# Side-chain requirements of a minibinder against a pentapeptide repeat protein

A phenylalanine immediately after the N-terminal methionine is the most distinctive residue of this site, presenting an aromatic ring from a loop beside an exposed β-strand. The target is a pentapeptide repeat-containing protein from Levilactobacillus, and the binder is a 71-residue minibinder. All structures and binding outcomes described here are computed, and none is measured.

Target sequence: MFINDNFYRAELTDVIFKNCTLVNCQLEAASLYRVQLQNCKLVGTTFDHAVFRDVVITDCDLLLDNLNEVKFTSVKIIASRLVEVNCLDSVMIKTQLTRCDLNQADFSGTGLKALDLSTCDFDELRLTANDLRGCHLNTEQAAYFAQQLLGVQLA

Starting binder: EELPDIIIELEKNDDDKPVVILRLPGGSEIIVKKKKFKSFFRSLSKSSSGSSPDFPSFLESMKDFYEKELR

This is the structural model for those sequences.
């Protein structure tokens, strides 16, 4: 278990983390290349300005994480909890979110083109109308964003 | 003076390539390719411990393993 540890600019390559716990840790400006996180708890941890390439995150809890100004390339986040996550002004290339809980997350400034959110859940999800362009949504999600971003009233 | 049980083993993955498996208390595992272990250890060695009581001994265990088994 890692608590309040600072891994500033850590370089992690070809590493698999299983059942690890990081609480209030800093991985600011870290580089994660070909990394797998499996059943990890990353509560209150920051990855601001990090680079993720060929990363798979499965069954992880990212509650209260900061992922601001991160570049995601070929990243899969599967069956994970991204509740109250800030992912501001980030870049997502060939990146997937599958069966994630995105409730109260903020993706403002992070374009979601070609991403499919239809398997994810949220009561609230912050982003701008431009960020949503090209994103695949289910019907309930489309109705939510029409109301939140365009001010329409649902019948 | 008792240190937490951190078990570090050299094994092979599904592709028959050598990996170092770090088994931490509570069932945590970190699996690193053998050829990447030195850089992984160096990255963690630049870290500053906050409130992790076992982090210094974890780093020492990795150093000892590298010097005895991989060097």

In the starting model, binder strand 3 pairs with the target through backbone hydrogen bonds from E29, I31 and K33 to target K18, I16 and D14. Binder I30 and V32 rest against target F17 and V15, and F40 of helix 1 covers target L12, V15 and F17. A serine-rich loop follows the target's N-terminal segment into helix 2, where binder F55 and F58 meet target F2.

Each round is compared with the reference, the best design up to that point. All mutations are in the binder, and target residues are labelled as such.

## The paired strand

In round 1, the variant carrying E29->G, I30->L, I31->V and S43->A is predicted to be far less able to bind the target. In the reference, E29 and I31 pair with the target backbone, I30 lies against target F17, and S43 hydrogen-bonds to the backbone of target E11. The variant yields no reliable complex. Glycine generally destabilizes strands and may contribute, but the four effects cannot be separated. The starting design remains the reference.

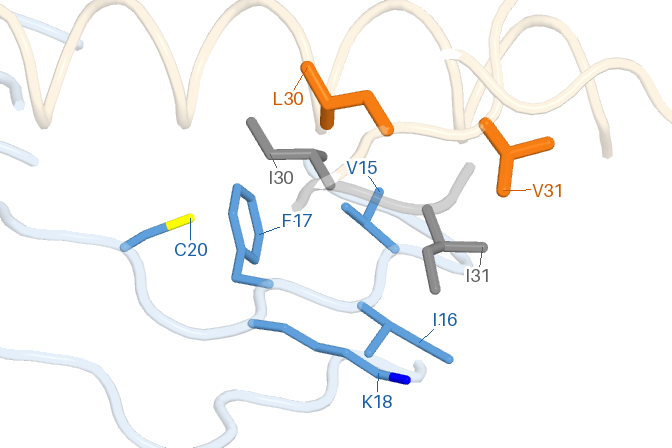
I31->V and I30->L, overlaid on the reference complex near target V15, I16, F17 and K18, with old side chains in gray, new ones in orange and target residues in blue. In every panel, a dashed line is a polar contact in that particular model; only those that persist from model to model count as bonds in the text.

Round 2 places I30->Y in the binder, giving what is predicted to be a far poorer binder than the reference. Isoleucine supplies compact, nonpolar contact with target F17, whereas the tyrosine variant cannot be placed on the target with confidence. A long ring ending in a hydroxyl may fit this space poorly.

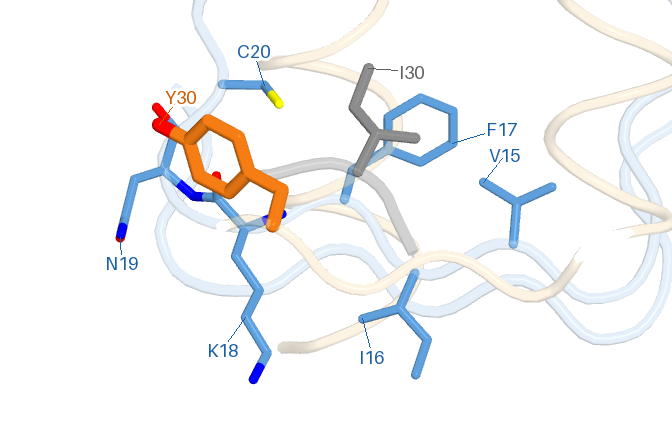
I30->Y, overlaid on the reference complex beside target residues V15 to C20.

Should I30->S be adopted, as in round 3, the target is expected to be held far more weakly. Again no dependable binding mode emerges. Serine is small and polar, and probably leaves target F17 without a hydrophobic partner. Together with the tyrosine result, this suggests that position 30 needs both a suitable size and a nonpolar surface. I30 is kept.

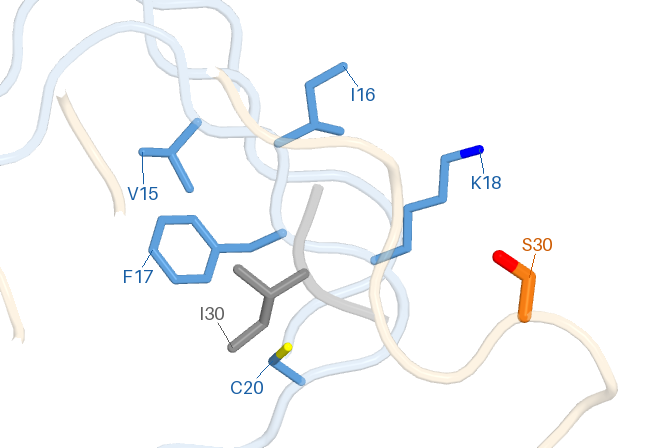
I30->S, overlaid on the reference complex near target V15, F17 and C20.

For round 4, which combines E29->R, K36->A and S51->T, predicted affinity is greatly diminished versus the reference. Originally E29 pairs with target K18, K36 leans on target D14, and S51 engages target I3 and N4. The variant's placement is too uncertain to assign new contacts. Arginine could be repelled by target K18, although nothing isolates that effect, and the set is discarded.

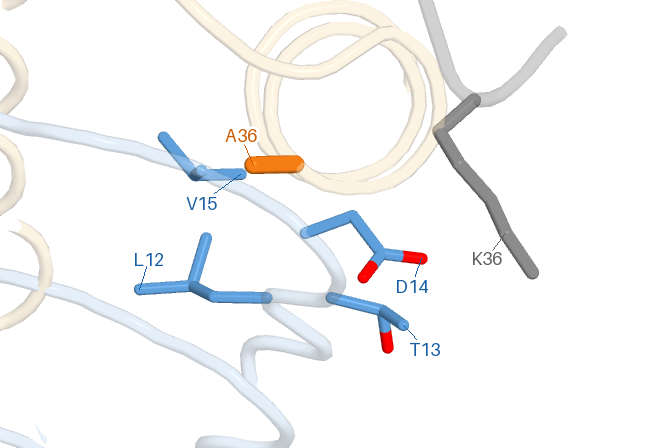
K36->A, overlaid on the reference complex near target L12, T13, D14 and V15.

The E29->I mutant of round 5 is expected to bind the target about as well as the reference does. Both residues make the same backbone hydrogen bond with target K18. The negative charge therefore appears dispensable, at least when its replacement suits a strand. With no clear gain, E29 stays.

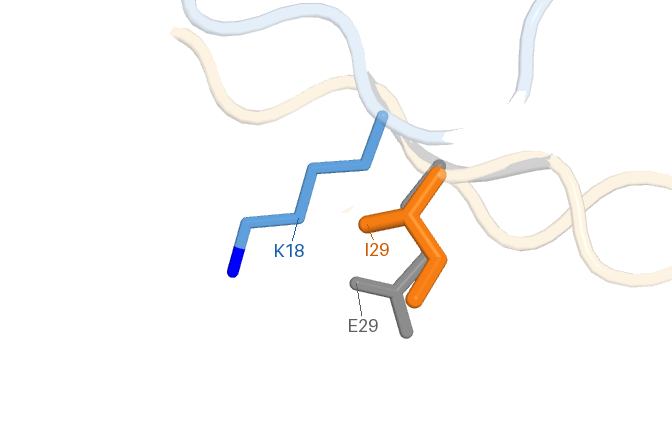
E29->I beside target K18.

In round 6, E29->H is predicted to leave the binder far less able to bind the target. The reference pairs with target K18 here, but the variant has no credible bound arrangement. A main-chain contact does not explain why isoleucine is tolerated and histidine is not. The mutation is dropped, and it cautions against treating such positions as freely variable.

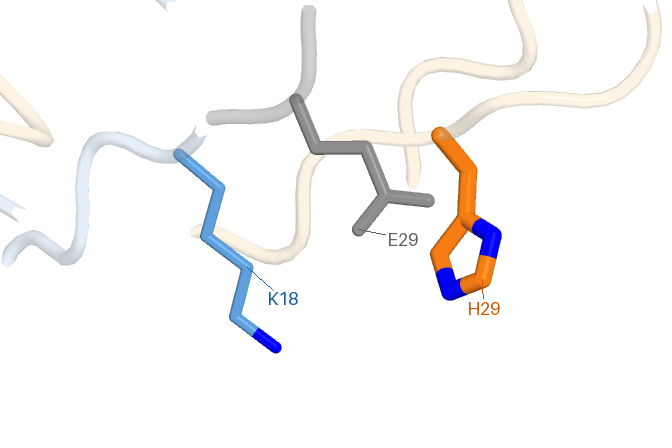
E29->H, overlaid on the reference complex beside target K18.

## The serine-rich loop and its flanking helices

Round 7 introduces S51->P, giving what is predicted to be a better binder than the reference. Serine makes a backbone hydrogen bond with target I3, lies against that residue, and also bonds to target N4. Proline keeps only the packing. Meanwhile, binder S52 moves its hydrogen bond from the backbone of target I3 to that of target M1, and gains contact with target F2 and I3. Proline restricts the backbone and may hold this flexible loop in a useful shape, outweighing the lost bonds. This variant becomes the reference.

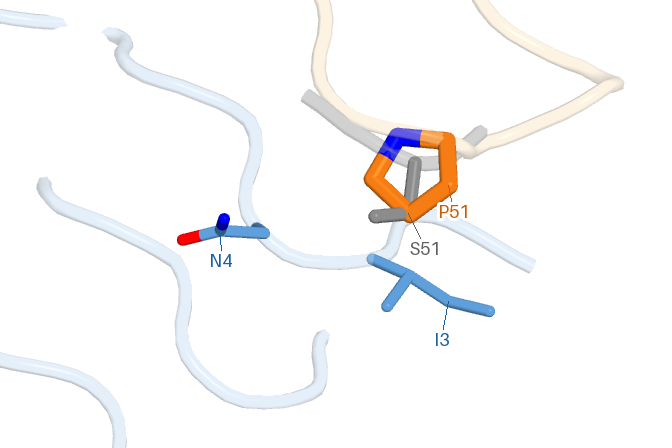
S51->P beside target I3 and N4.

Should round 8's E29->R, F40->Y, S47->W and S52->A be adopted, the modelled hold on the target is far weaker. In the reference, E29 pairs with target K18, F40 covers target L12 and V15, S47 engages target N6 and F7, and S52 bonds to target M1 and D5. No trustworthy complex is obtained afterwards. Adding a hydroxyl to a hydrophobic patch, crowding target F7 and removing a hydroxyl beside target D5 are all plausible costs. None of the mutations is kept.

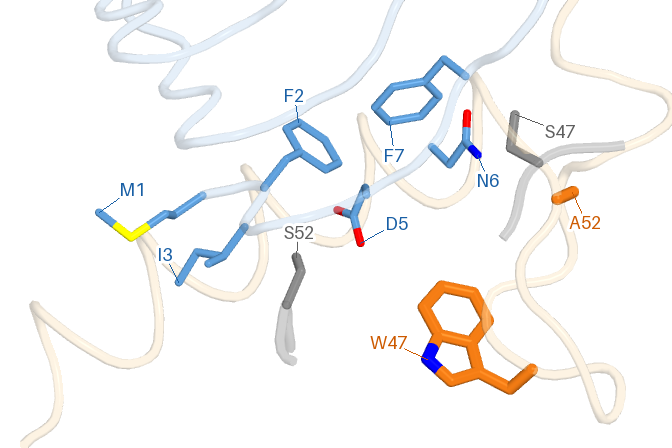
S52->A and S47->W, overlaid on the reference complex near target M1, F2, I3, D5, N6 and F7.

With L24->V, S48->A, D54->N and F55->Y in round 9, computed affinity falls far below that of the reference. The binder shifts on the target. L24, D54 and F55 all touch target F2 beforehand, and none of their replacements does, with Y55 retaining only target F7. A48 merely grazes target N6, formerly a backbone partner, and N54 has only marginal contact with target M1. Uncovering target F2 is a reasonable explanation, though no single mutation can be blamed. The reference stands.

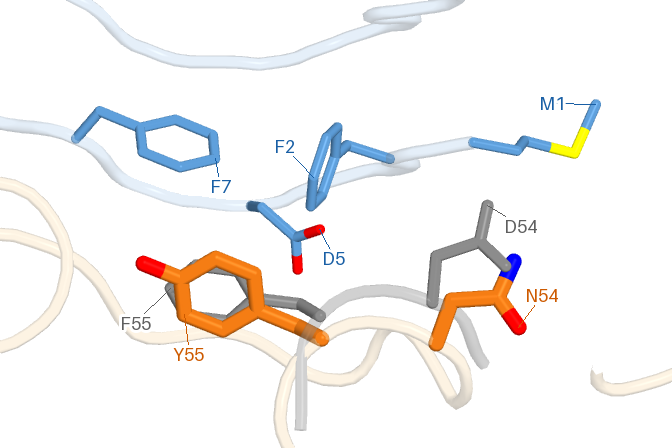
F55->Y and D54->N near target M1, F2, D5 and F7.

## The ends of strand 3 and the face of helix 2

Round 10's mutant, with K33->L, K36->S and F58->L, is predicted to bind the target more avidly than the reference. L33 preserves packing against target D14 and makes a backbone hydrogen bond to it that the reference lacks. K36 lies against target T13 and D14 but close to the like charge of target R34, whereas S36 is neutral and hydrogen-bonds to target D14. L58 still touches target F2.

Elsewhere, binder F40 regains target F17, while S47, G50 and P51 lose contacts with target N6, N4 and I3, respectively. Relief of repulsion and better strand pairing may account for the net gain, but the credit belongs to the set. All three mutations enter the reference.

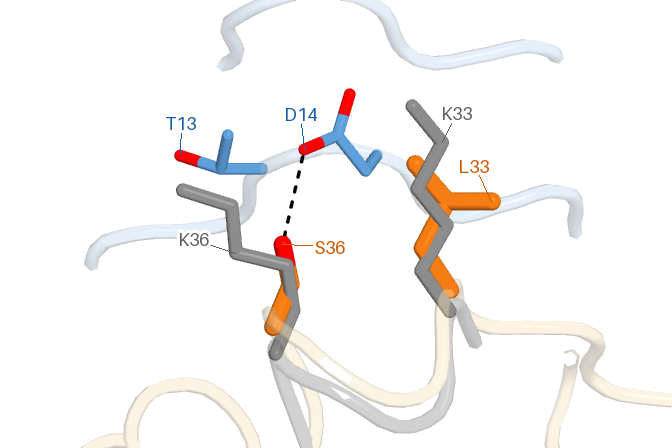
K36->S and K33->L beside target T13 and D14.

In round 11, D16->G, S28->P, D54->S and F55->L together are predicted to leave the binder better able to bind the target. Position 16 makes no lasting contact either way. P28 gives up serine's hydrogen bond to the backbone of target N19 and rests against target N19 and C20. S54 keeps the bond to the backbone of target M1, and its packing moves from that residue to target F2. L55 retains target F2 and F7 but leaves target D5, so an aromatic ring seems unnecessary here.

Neighbouring contacts also rearrange. Binder G27 loses its bond to target N19, S47 moves from target F7 to target Y8 and A10, and S48 moves from target N6 to F7. The benefit may lie in a closer overall fit, and all four mutations are carried forward.

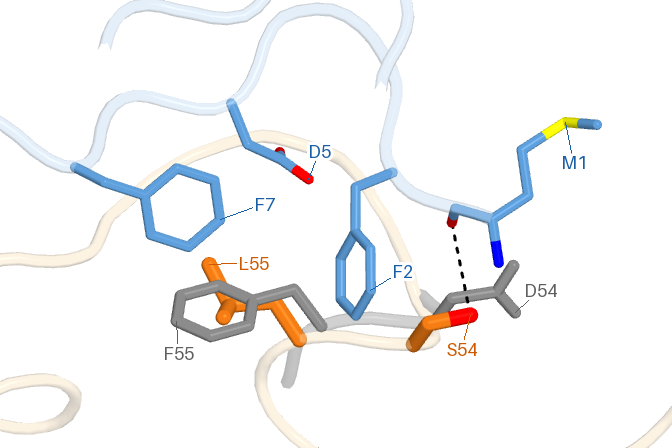
F55->L and D54->S near target M1, F2, D5 and F7.

## The periphery of the interface

Round 12 brings E1->N, V19->I and K38->L into the binder, which is modelled as on par with the reference. None of these positions engages the target consistently, before or after. Binder S47 and S48 return to target F7 and N6, and G50 bonds to target D5, suggesting that the loop has alternative arrangements of similar merit. The reference is unchanged.

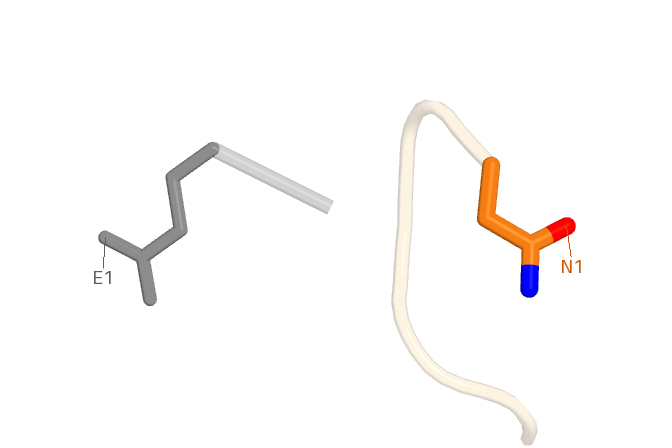
E1->N, with the earlier binder overlaid on the new complex and no target residue near enough to draw.

Should R71->K be adopted, as in round 13, the target is expected to be held about equally tightly. This C-terminal exchange preserves the charge, and neither residue has a stable target partner. The loop contacts switch just as in round 12, so that switch probably reflects pliability more than any particular mutation. R71 stays.

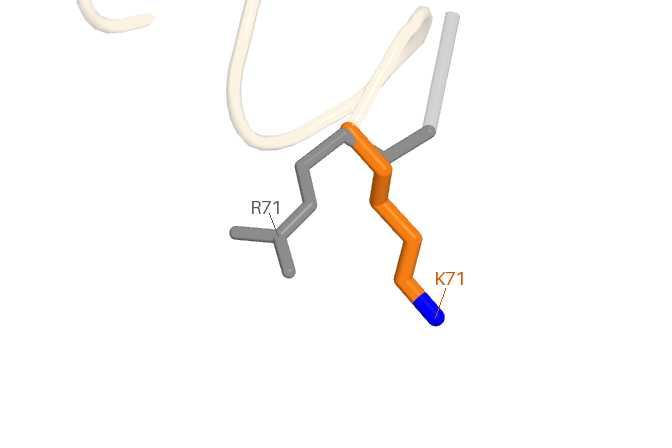
R71->K, with no target residue near enough to draw.

For V19->I, K46->E and R71->K in round 14, predicted affinity is roughly retained from the reference. Neither the old nor the new residues make persistent target contacts, and the rest of the interface is unchanged. The set is not adopted.

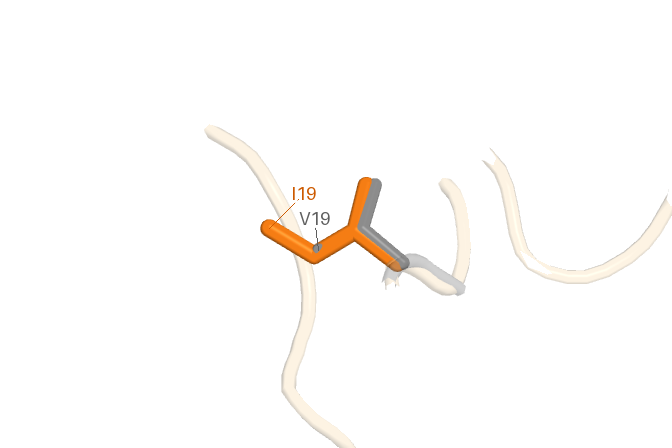
V19->I, with no target residue within drawing range.

The K46->E mutant of round 15 should, by prediction, bind much as the reference does. Neither residue holds on to the target, which probably explains why the charge reversal is tolerated. Neighbouring S47 loses its backbone bond with target Y8 at no evident cost. K46 is retained.

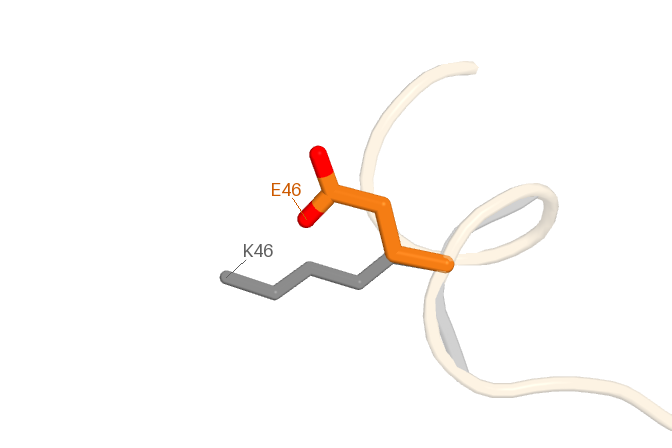
K46->E, with no target residue close enough to show.

## The hydrophobic contacts and adjoining loop

In round 16, the variant with L24->I, I31->V and S49->T is predicted to be far less able to bind the target. I24 loses leucine's contact with target F2, and T49 loses serine's backbone bond with target N6. V31 stays paired with target I16 but lies against it instead of target K18, which now forms a salt bridge with binder E29. That bridge evidently does not compensate. Each mutation looks conservative, yet those at 24 and 49 add branching next to the backbone, which may disturb the fit. The set is rejected.

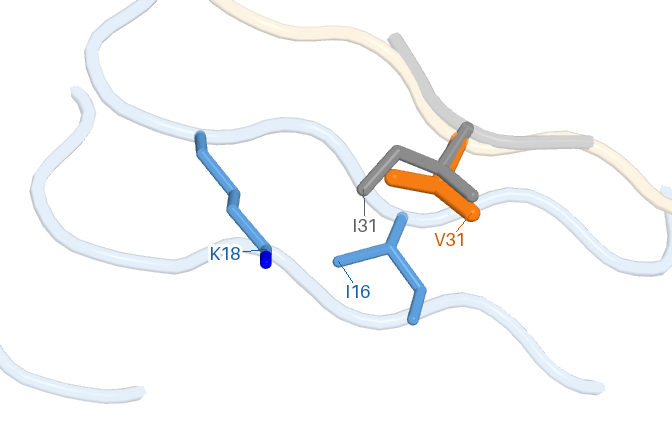
I31->V beside target I16 and K18.

Round 17 combines P28->Q, I30->V, P51->L and L55->Q, giving what is computed to be a far poorer binder than the reference. Q28 keeps proline's partners and adds hydrogen bonds to the backbones of target M1 and T21, and V30 still touches target F17. However, L51 loses proline's contacts with target N4 and D5, and Q55 keeps target F2 but releases target F7. A looser loop and a polar amide beside aromatic rings may outweigh the added bonds. The reference is kept.

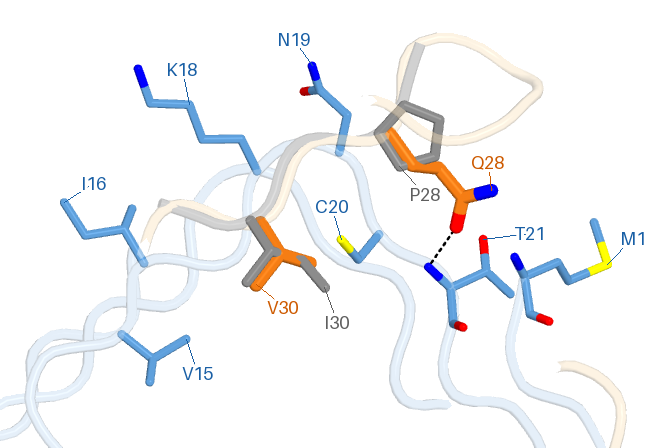
P28->Q and I30->V near target M1, V15, N19, C20 and T21.

Should P28->Y, K35->H, S47->W and S52->Q be adopted, as in round 18, a far weaker hold on the target is predicted. Y28 adds contact with target M1, and position 35 only brushes target D14 in either form. W47 trades target Y8 and A10 for target F7. Q52 still touches target F2 but lacks serine's hydrogen bonds to target I3 and D5, and binder L24 also loses target F2. Larger residues may keep the loop from following the target closely. These mutations are not retained.

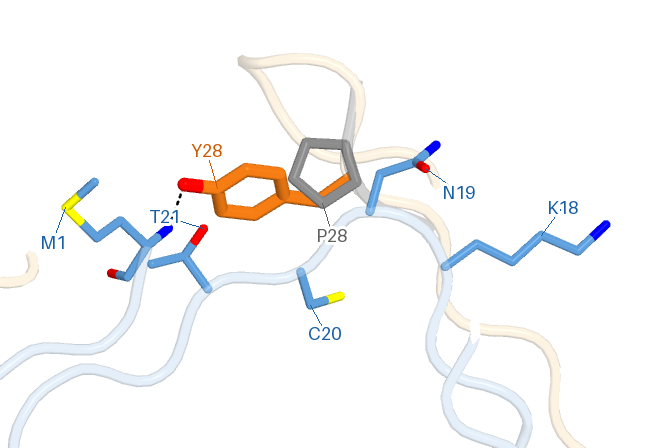
P28->Y near target M1, K18, N19, C20 and T21.

With I30->K, L33->I and S54->N in round 19, predicted affinity is greatly diminished versus the reference. The original residues engage target F17, target D14, and target M1 and F2, respectively, whereas the variant has no well-defined position on the target. A charge against target F17 is a likely liability, consistent with rounds 2 and 3, although the other two mutations may contribute. The reference stands.

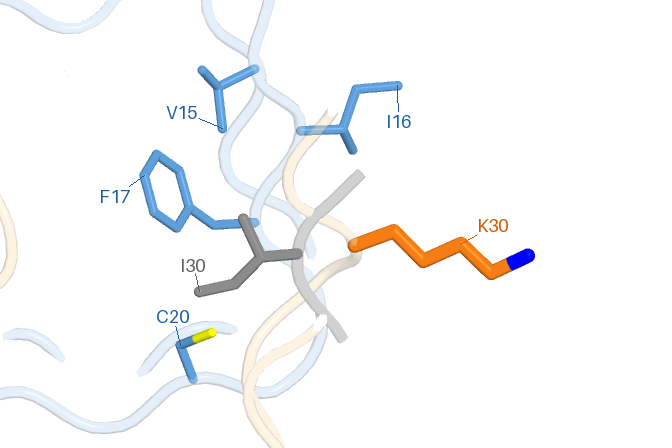
I30->K, overlaid on the reference complex near target V15, I16, F17 and C20.

## The assembled interface

The best design overall is that of round 11, which carries D16->G, S28->P, K33->L, K36->S, S51->P, D54->S, F55->L and F58->L. It is predicted to bind far better than the starting design, and its interface is modelled with confidence.

Final binder: EELPDIIIELEKNDDGKPVVILRLPGGPEIIVLKKSFKSFFRSLSKSSSGPSPSLPSLLESMKDFYEKELR

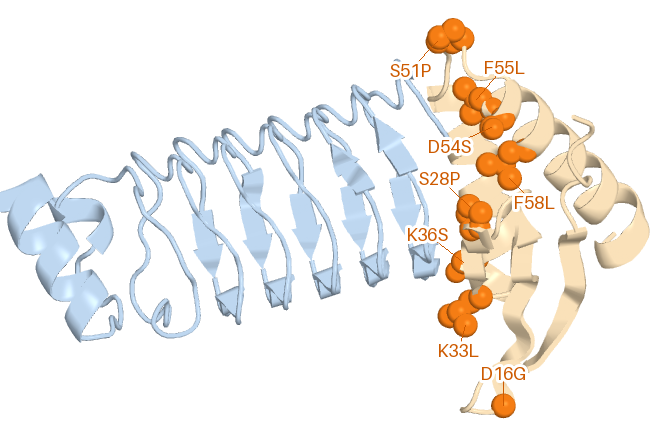
The final complex, with the target in pale blue, the binder in pale orange and side chains that differ from the start as orange spheres.

The predictions favor a binder that pairs positions 29, 31 and 33 with the backbone of target K18, I16 and D14, and supports that strand with hydrophobic side chains. Isoleucine at 30, against target F17, is the clearest requirement, with V32 and F40 covering the adjacent surface. Position 29 accepts glutamate or isoleucine but not histidine. Near target D14 and R34, the favored combination has leucine at 33 and a small, neutral hydrogen-bonding residue at 36.

Around target F2 and F7, the predictions favor nonpolar cover from leucines at 24, 44, 55 and 58. They also favor proline at 51 and small serines at 47 to 49, 52 and 54 along the target's N-terminal segment, with proline at 28 beside target N19 and C20. Of the adopted mutations, only S51->P is shown to help on its own.

The models disfavor tyrosine or serine at 30. On the weaker evidence of combined mutations, they also disfavor a charge at 30, polar groups at 55, bulky residues at 47 and 52, and changes that uncover target F2. The mutations confined to peripheral positions offer no predicted gain.